Target sequence: MMDDQKRVTVAFYRTNLGREPVREWLKALDPADRKIVGDDLQTLEYGWPLGMPLCRAIRSHKGLWEVRSNLSSGRIARVLFCMVGGRMVLLHAFIKKTQKTPDHELNVAAKRMKGEKDD

Starting nanobody sequence: QVQLQESGGGLVQAGGSLRLSCAASGNIDSIFRYGWYRQAPGKEREFVAGIFSGRTNYADSVKGRFTISRDNAKNTVYLQMNSLKPEDTAVYYCAALDFLERRSYWGQGTQVTVSS

Predicted structure:
């Protein structure tokens, strides 16, 4: 990495086929929203651990965390991640349409987290 | 591709000041962080200063003496170096991190020599 003062380093979860879902999701965002989310993730790299309003632990899934980003449209992006050996592994991302994170989104992230922690 | 071009290096007496510039061009939409690094002869390249989203951070050896800044309109990053010491003598490199591609880009460097 370019800078050794980071506390943790962002890594993208990689499927068995070599795809990186969160990186692809970020690339699909409008540039302004991509910058908002990217800036928030980098803030965590230098300041981990941080809490609300930026980041919180997911109480129903030990080891799973969530970054909340206020997008330019007023919508909230959520990026689910886990920590593995100093790496902040980005597992799953979506734009919040309700107050509650849907169980489906949590299930996707939890399955990916299990794969990262079993290595 | 991202191209980085440094300028502003030179010879200066101890206690003096220099301002380095780094002009960025190319596909810079995914560049969220810029930084300055330096490498003295026989030493490893070391972090000097970084800037992202208006936030800055510095190596302990330069805190209070060096200031990094960015002019977004010119896509240029600056390093203001004050109270220079012979220990600051090095080739100074501008770097850019492409967050999404996980790739760093580097300039060719500019020599800074501080005479005692």
């Amino acid at each position: 990495m370019m800078d050794d003062q980071k506390r943790v380093t962002v890594a993208f979860y990689r499927t068995n086929l070599g795809r990186e879902p969160v990186r692809e999701w970020l690339k699909a965002l409008d540039p302004a929203d991509r910058k908002i989310v990217g800036d928030d993730l980098q803030t965590l790299e230098y300041g981990w651990p941080l809490g609300m309003p930026l980041c919180r632990a997911i109480r129903s899934h030990k080891g799973l965390w969530e970054v909340r980003s206020n997008l330019s449209s007023g919508r909230i992006a959520r990026v689910l991640f886990c920590m593995v050996g100093g790496r902040m592994v980005l597992l799953h991302a979506f734009i919040k349409k309700t107050q509650k994170t849907p169980d489906h989104e949590l299930n996707v992230a939890a399955k990916r987290m299990k794969g990262e922690k079993d290595d | 591709q991202v191209q980085l071009q440094e300028s502003g290096g030179g010879l200066v007496q101890a206690g003096g000041s220099l301002r380095l510039s780094c002009a960025a061009s190319g596909n810079i939409d995914s560049i969220f962080r810029y930084g300055w690094y330096r490498q003295a002869p026989g030493k490893e390249r070391e972090f000097v200063a970084g800037i992202f989203s208006g936030r800055t951070n510095y190596a302990d050896s330069v805190k209070g003496r060096f200031t990094i800044s960015r002019d977004n309109a010119k896509n240029t990053v600056y390093l203001q170096m004050n109270s220079l010491k012979p220990e600051d003598t090095a080739v100074y490199y501008c770097a850019a991190l492409d967050f999404l591609e996980r790739r760093s880009y580097w300039g060719q460097g500019t020599q800074v020599t501080v005479s005692s």

The target is a bacterial RelE/ParE family toxin from a type II toxin-antitoxin system. The site spans its N-terminal loop (Met2 to Lys6), a strand carrying Val10 and Phe12, and helical residues between Arg23 and Tyr46. Numbering runs sequentially along each chain, without an antibody scheme.

All structures and binding effects here come from prediction, and none from experiment. Each design makes one change to the incumbent, the best nanobody so far.

## Lysine at 99

What does p.Phe99Lys do in CDR3, where the binder's phenylalanine rests against target Val10, Phe12, Leu41 and Gln42?

It is predicted to be strongly deleterious, and the starting design remains the incumbent. The nanobody cannot be placed reliably, probably because a charged chain suits this largely hydrophobic patch poorly.

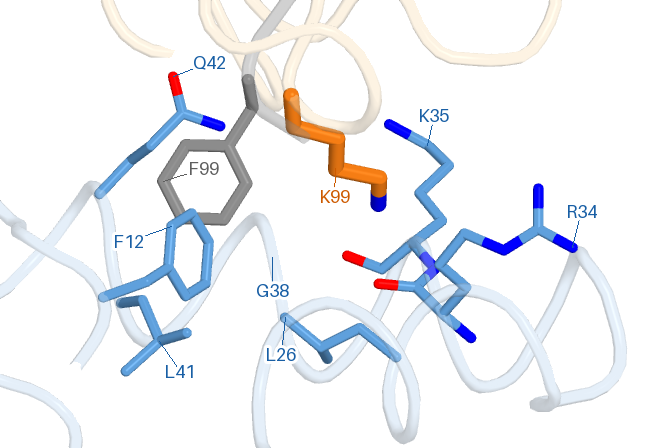
The p.Phe99Lys variant is overlaid on the earlier pose near Phe12, Leu41 and Gln42, with the old side chain gray, the new one orange and target residues blue. Only one of the repeated predictions is pictured each time, with dashes for its possible hydrogen bonds; a bond that most other predictions lack is treated as absent in the text.

## Tyrosine at 101

Glu101 in CDR3 forms salt bridges with target Arg23 and Lys27. How does p.Glu101Tyr compare?

The change is predicted to be beneficial and is carried forward. Tyr101 hydrogen-bonds to Lys27, while binder Phe99 gains contact with target Gly38. A broad polar ring may serve better than an exposed ion pair, which must compete with water.

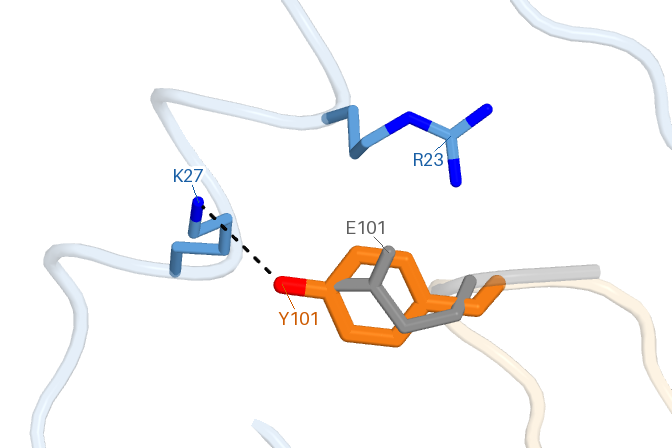
The p.Glu101Tyr change is shown with target Arg23 and Lys27.

## Isoleucine at 53

What follows from p.Ser53Ile, given that this CDR2 serine touches and hydrogen-bonds to target Asp39?

The predicted effect is deleterious, so the incumbent stays. Isoleucine lies against target Lys35 and Asp39 but offers no hydroxyl, likely leaving the carboxylate short of a partner.

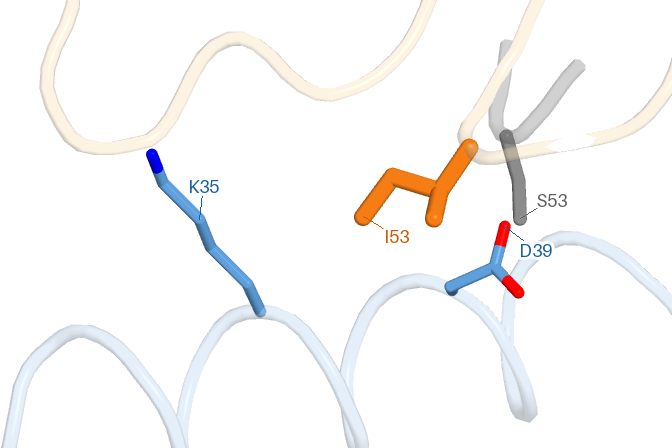
Target Lys35 and Asp39 accompany p.Ser53Ile.

## Tyrosine at 102

Arg102 in CDR3 touches target Phe12 and pairs with Glu45, near the like-charged Lys6. What happens with p.Arg102Tyr?

This design is predicted to be highly deleterious and is dropped. Tyrosine still meets Phe12, reaches target Arg23 and hydrogen-bonds to Glu20. Those gains apparently cannot replace the salt bridge to Glu45.

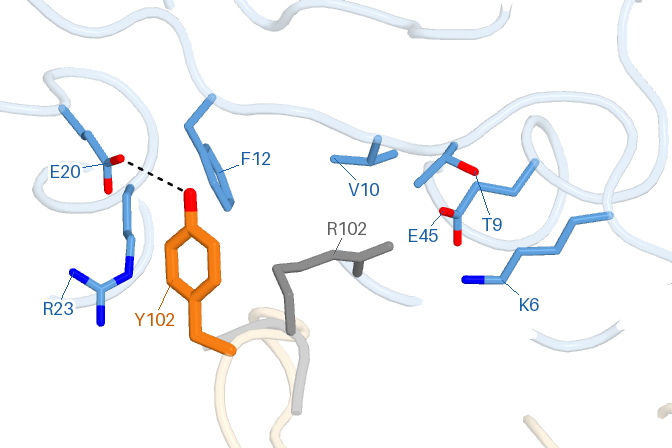
The p.Arg102Tyr change appears among target Phe12, Glu20, Arg23 and Glu45.

## Isoleucine at 99

How does p.Phe99Ile fare, with the incumbent's ring set among target Val10, Gly38, Leu41 and Gln42?

A strongly deleterious effect is predicted, and Phe99 stays. As with lysine, no dependable binding pose emerges. Hydrophobicity alone seems insufficient, and the patch may need the size and flatness of a ring.

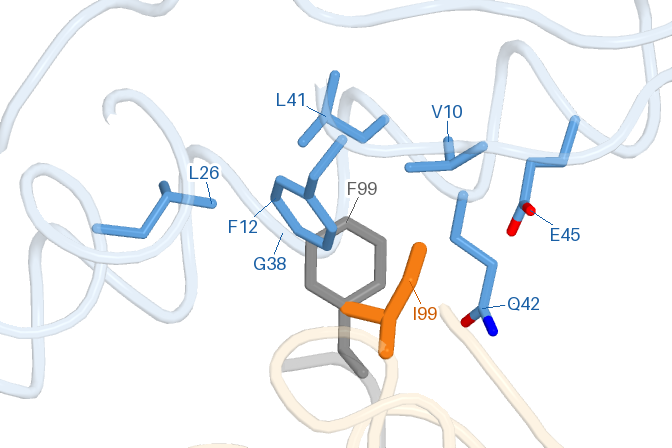
The p.Phe99Ile change is drawn with target Val10, Gly38, Leu41 and Gln42.

## Phenylalanine at 97

Leu97 in CDR3 leans on target Met2. What comes of p.Leu97Phe?

It is predicted to be strongly beneficial, and this design, which also carries Tyr101, becomes the incumbent. Phe97 itself makes no consistent contact with the target, so direct contacts cannot explain the gain.

Elsewhere, binder Arg33 gains a salt bridge to target Asp4, Asn57 bonds to the Asp4 backbone, and the Tyr58 backbone bonds to target Gln5. Several binder contacts with Met1 and Met2 disappear. The ring may act indirectly, favoring another arrangement of the target's N-terminal loop.

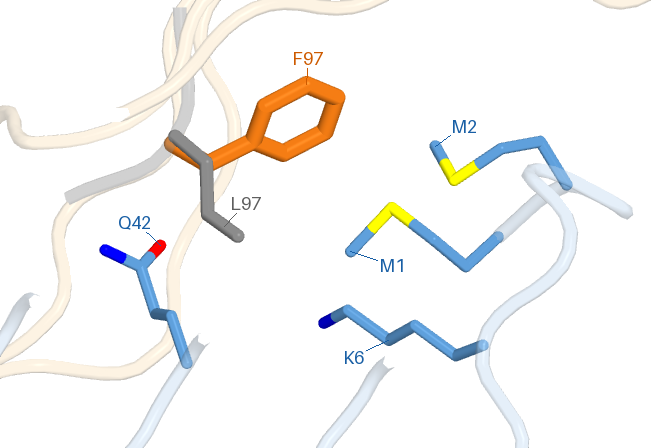
Target Met1, Met2, Lys6 and Gln42 are shown around p.Leu97Phe.

## Aspartate at 52

What is the effect of p.Phe52Asp in CDR2, where the ring covers target Gln42, Thr43 and Tyr46?

The prediction is strongly deleterious, leaving the incumbent in place. Aspartate only grazes Gln42, and the binder's contacts with target Asp4 lapse. A short, charged group probably cannot cover this helix face.

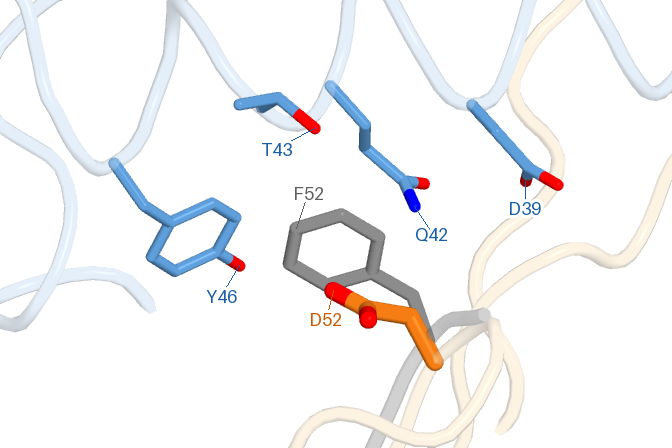
The p.Phe52Asp change is seen with target Asp39, Gln42, Thr43 and Tyr46.

## Threonine at 52

How does p.Phe52Thr fare against the same target residues, Gln42, Thr43 and Tyr46?

It is predicted to be deleterious, though less so than aspartate, and is not kept. Threonine contacts Gln42 alone, presumably lacking the reach to span the helix as the ring does.

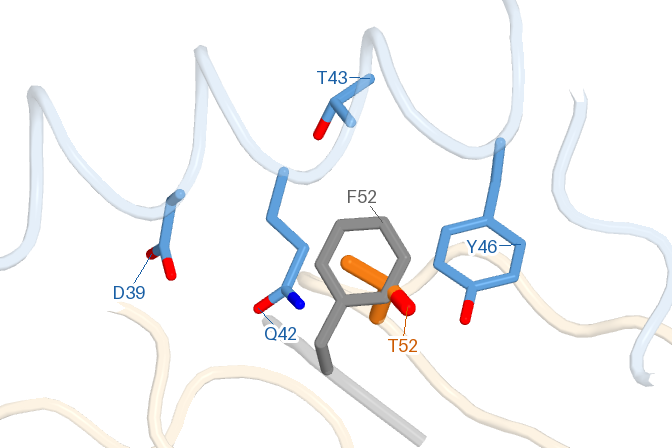
Target Asp39, Gln42, Thr43 and Tyr46 frame p.Phe52Thr.

## Phenylalanine at 100

Leu100 in CDR3 nestles against target Leu26, Lys27 and Arg34, and its backbone bonds to Arg23. What does p.Leu100Phe bring?

The change is predicted to be highly deleterious, so leucine stays. Phenylalanine keeps all but the Lys27 contact, while binder Arg33 and Asn57 lose their bonds to target Asp4. The bulkier ring may fit awkwardly and shift the nanobody.

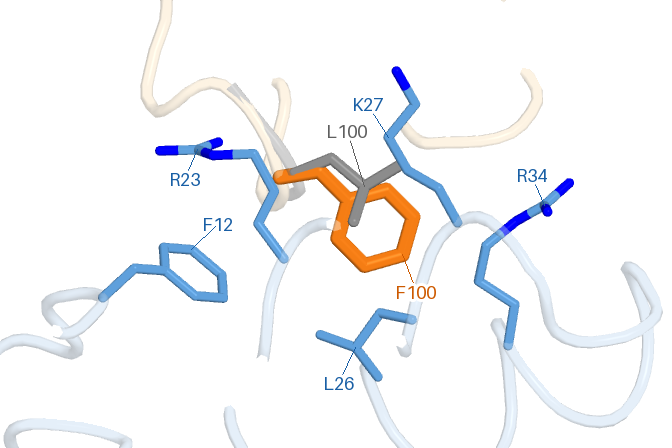
The p.Leu100Phe change is shown beside target Arg23, Leu26, Lys27 and Arg34.

## Leucine at 52

What if p.Phe52Leu puts an aliphatic chain where the ring meets target Gln42, Thr43 and Tyr46?

A severely deleterious result is predicted, and the incumbent holds. Leucine retains Gln42 and Thr43, but the binder's contacts move from target Asp4 toward Asp3. Every replacement at 52 loses Tyr46, suggesting that this aromatic pairing matters. The local contacts do not explain why leucine fares worse than threonine.

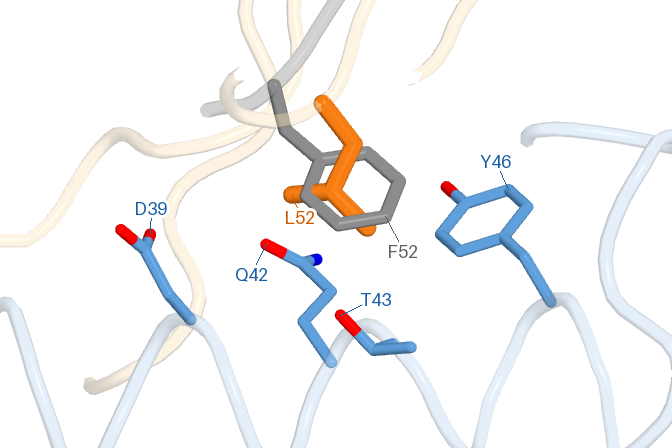
The p.Phe52Leu change is pictured with target Gln42, Thr43 and Tyr46.

## Serine at 57

Asn57 in CDR2 hydrogen-bonds to target Gln5 and the Asp4 backbone, and touches Tyr46. Where does p.Asn57Ser lead?

It is predicted to be strongly deleterious and is set aside. Serine makes no lasting target contact, and neighboring binder Tyr58 loses its bond to Gln5. The hydroxyl is probably too short to stand in for the amide.

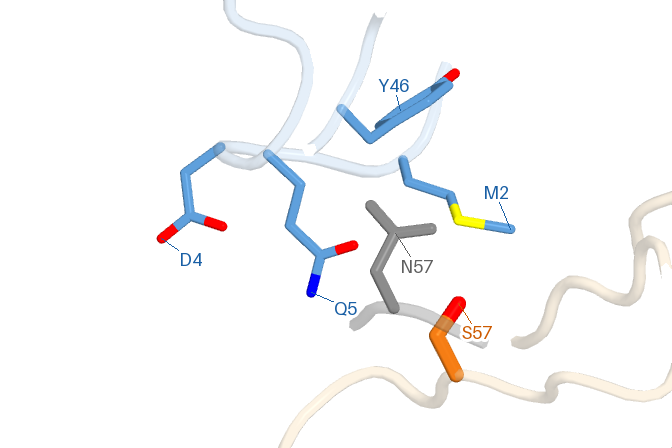
Target Met2, Asp4, Gln5 and Tyr46 appear with p.Asn57Ser.

## Threonine at 32

What does p.Phe32Thr do in CDR1, where the ring lies over target Arg34, Lys35 and Gly38?

The predicted effect is heavily deleterious, and Phe32 remains. Threonine keeps Gly38 and hydrogen-bonds to target Gln42, but loses Arg34 and Lys35. Glycine leaves room on a helix surface, and a ring likely fills it better while resting on the long basic side chains nearby.

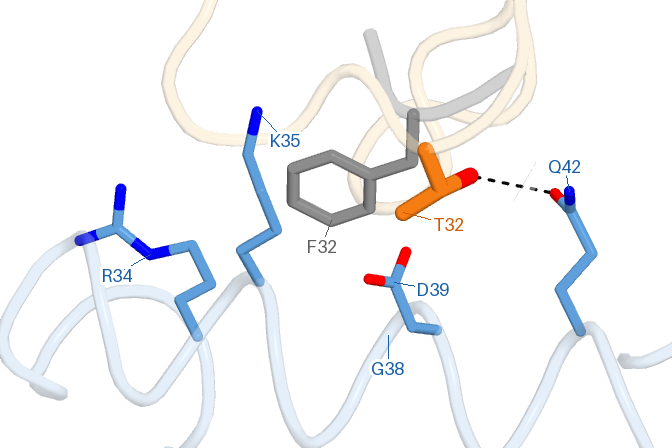
The p.Phe32Thr change is drawn near target Arg34, Lys35, Gly38 and Gln42.

## Asparagine at 58

Tyr58 in CDR2 bonds to target Gln5 through its backbone. How does p.Tyr58Asn turn out?

It is predicted to be strongly deleterious, so the incumbent stands. Asn58 scarcely reaches Gln5, and binder Asn57 also loses its bond there. The tyrosine side chain may hold this stretch in position, although the contacts cannot establish that.

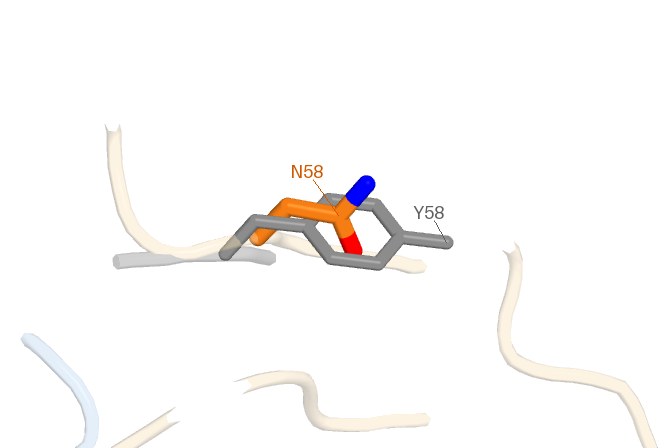
The p.Tyr58Asn change is shown with no target residue near enough to draw.

## Serine at 102

Arg102 now touches target Val10 and Phe12, bonds to the Val10 backbone and pairs with Glu45, still close to Lys6. What is the result of p.Arg102Ser?

This design is predicted to be highly deleterious and goes no further. Serine only brushes target Arg23. Any relief of repulsion from Lys6 seems outweighed by losing both the strand and Glu45.

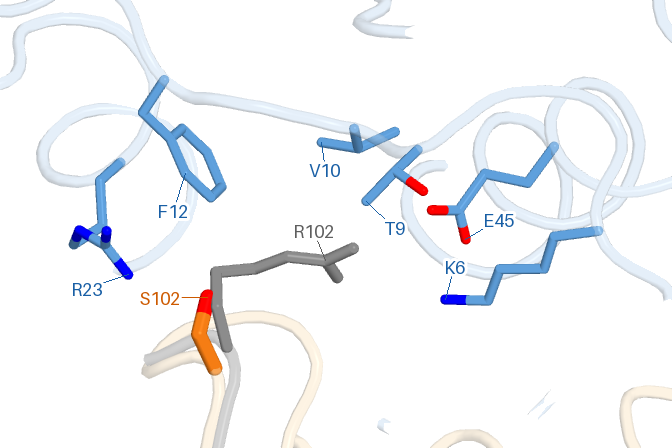
Target Lys6, Val10, Phe12, Arg23 and Glu45 surround p.Arg102Ser.

## Lysine at 102

What about p.Arg102Lys, which keeps a positive charge where arginine engages target Val10, Phe12 and Glu45?

A strongly deleterious effect is predicted, and arginine stays. Lysine preserves the Glu45 salt bridge and the Val10 backbone bond, but no longer lies against Val10 and Phe12. Together, the three replacements suggest a need for both charge and a broad surface, which arginine's flat guanidinium supplies.

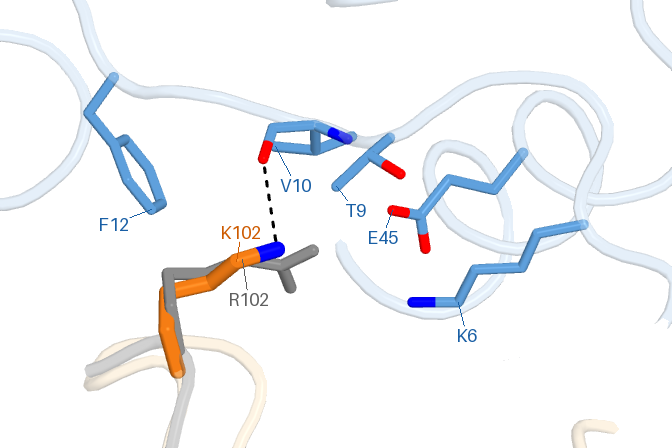
The p.Arg102Lys change is seen with target Lys6, Val10, Phe12 and Glu45.

## Tyrosine at 57

How does p.Asn57Tyr affect a position that links target Asp4, Gln5 and Tyr46?

The change is predicted to be deleterious, though milder than serine, and is not adopted. Tyrosine keeps the Tyr46 contact, which may soften the loss, but forms no hydrogen bond to the N-terminal loop. The amide appears better shaped for that job.

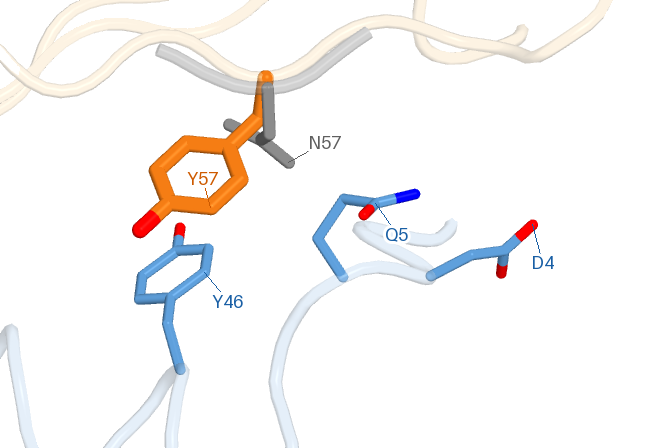
Target Asp4, Gln5 and Tyr46 are drawn beside p.Asn57Tyr.

## Arginine at 101

The incumbent's Tyr101 rests on target Arg23 and hydrogen-bonds to Lys27. What happens with p.Tyr101Arg?

It is predicted to be severely deleterious, so tyrosine remains. Arginine makes only glancing contact with Arg23, and the binder's contacts with target Asp4 fall away. Repulsion from Arg23 and Lys27 is the likely cause, since both glutamate and tyrosine engage this basic patch.

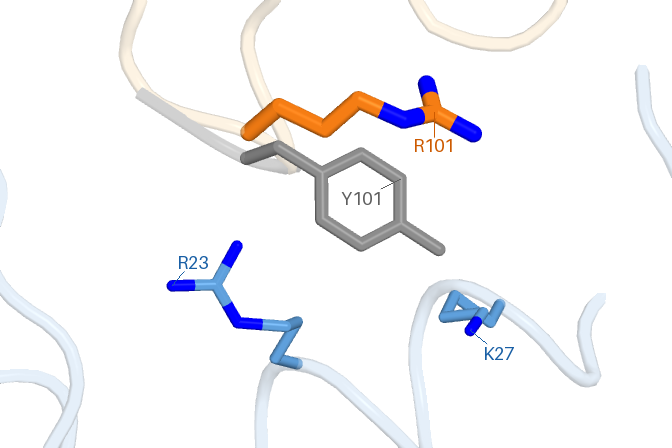
The p.Tyr101Arg change is pictured with target Arg23 and Lys27.

## Glutamate at 33

Arg33 in CDR1 pairs with target Asp4, and both touches and hydrogen-bonds to Tyr46. What does the charge reversal p.Arg33Glu do?

The predicted outcome is deleterious, and the incumbent is unchanged. Glutamate keeps Tyr46, touches target Met2 and finds a salt bridge with Lys6. However, binder Phe47 and Asn57 lose their hold on Asp4, and Asn57 on Gln5, suggesting that the acid unsettles this acidic loop.

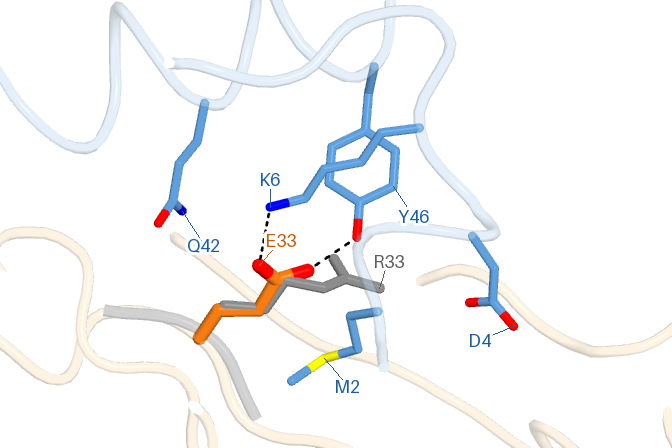
Target Met2, Asp4, Lys6 and Tyr46 are shown around p.Arg33Glu.

## What the target favors

The best design overall is p.Leu97Phe/p.Glu101Tyr. The pair of changes is predicted to be strongly beneficial relative to the start, and the modelled interface is confident.

Final nanobody sequence: QVQLQESGGGLVQAGGSLRLSCAASGNIDSIFRYGWYRQAPGKEREFVAGIFSGRTNYADSVKGRFTISRDNAKNTVYLQMNSLKPEDTAVYYCAAFDFLYRRSYWGQGTQVTVSS

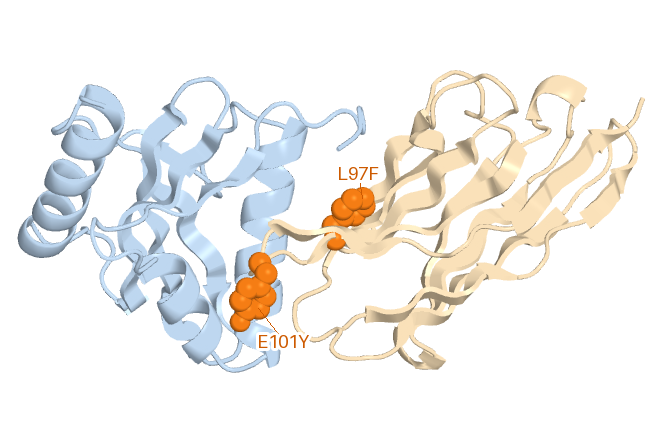
The whole final complex shows the target in pale blue and the binder in pale orange, with the changed side chains Phe97 and Tyr101 as orange spheres.

The predictions favor aromatic rings along the target's Arg34 to Tyr46 stretch: binder Phe32 over Gly38, Phe52 across Gln42 and Tyr46, and Phe99 between Val10 and Leu41. Position 100 prefers leucine to phenylalanine beside target Leu26, while 101 prefers tyrosine against the basic Arg23 and Lys27. At 102, arginine both covers the strand and pairs with target Glu45.

Among polar contacts, the predictions favor binder Ser53 for target Asp39, and Arg33, Asn57 and the Tyr58 backbone for the N-terminal loop at Asp4 and Gln5. Phe97 appears to support that arrangement indirectly.

They disfavor non-aromatic residues at 32, 52, 58 and 99, positive charge at 101, negative charge at 33, and giving up the hydrogen-bonding groups at 53 and 57. Even conservative swaps, such as lysine at 102 or leucine at 52, are predicted to cost heavily.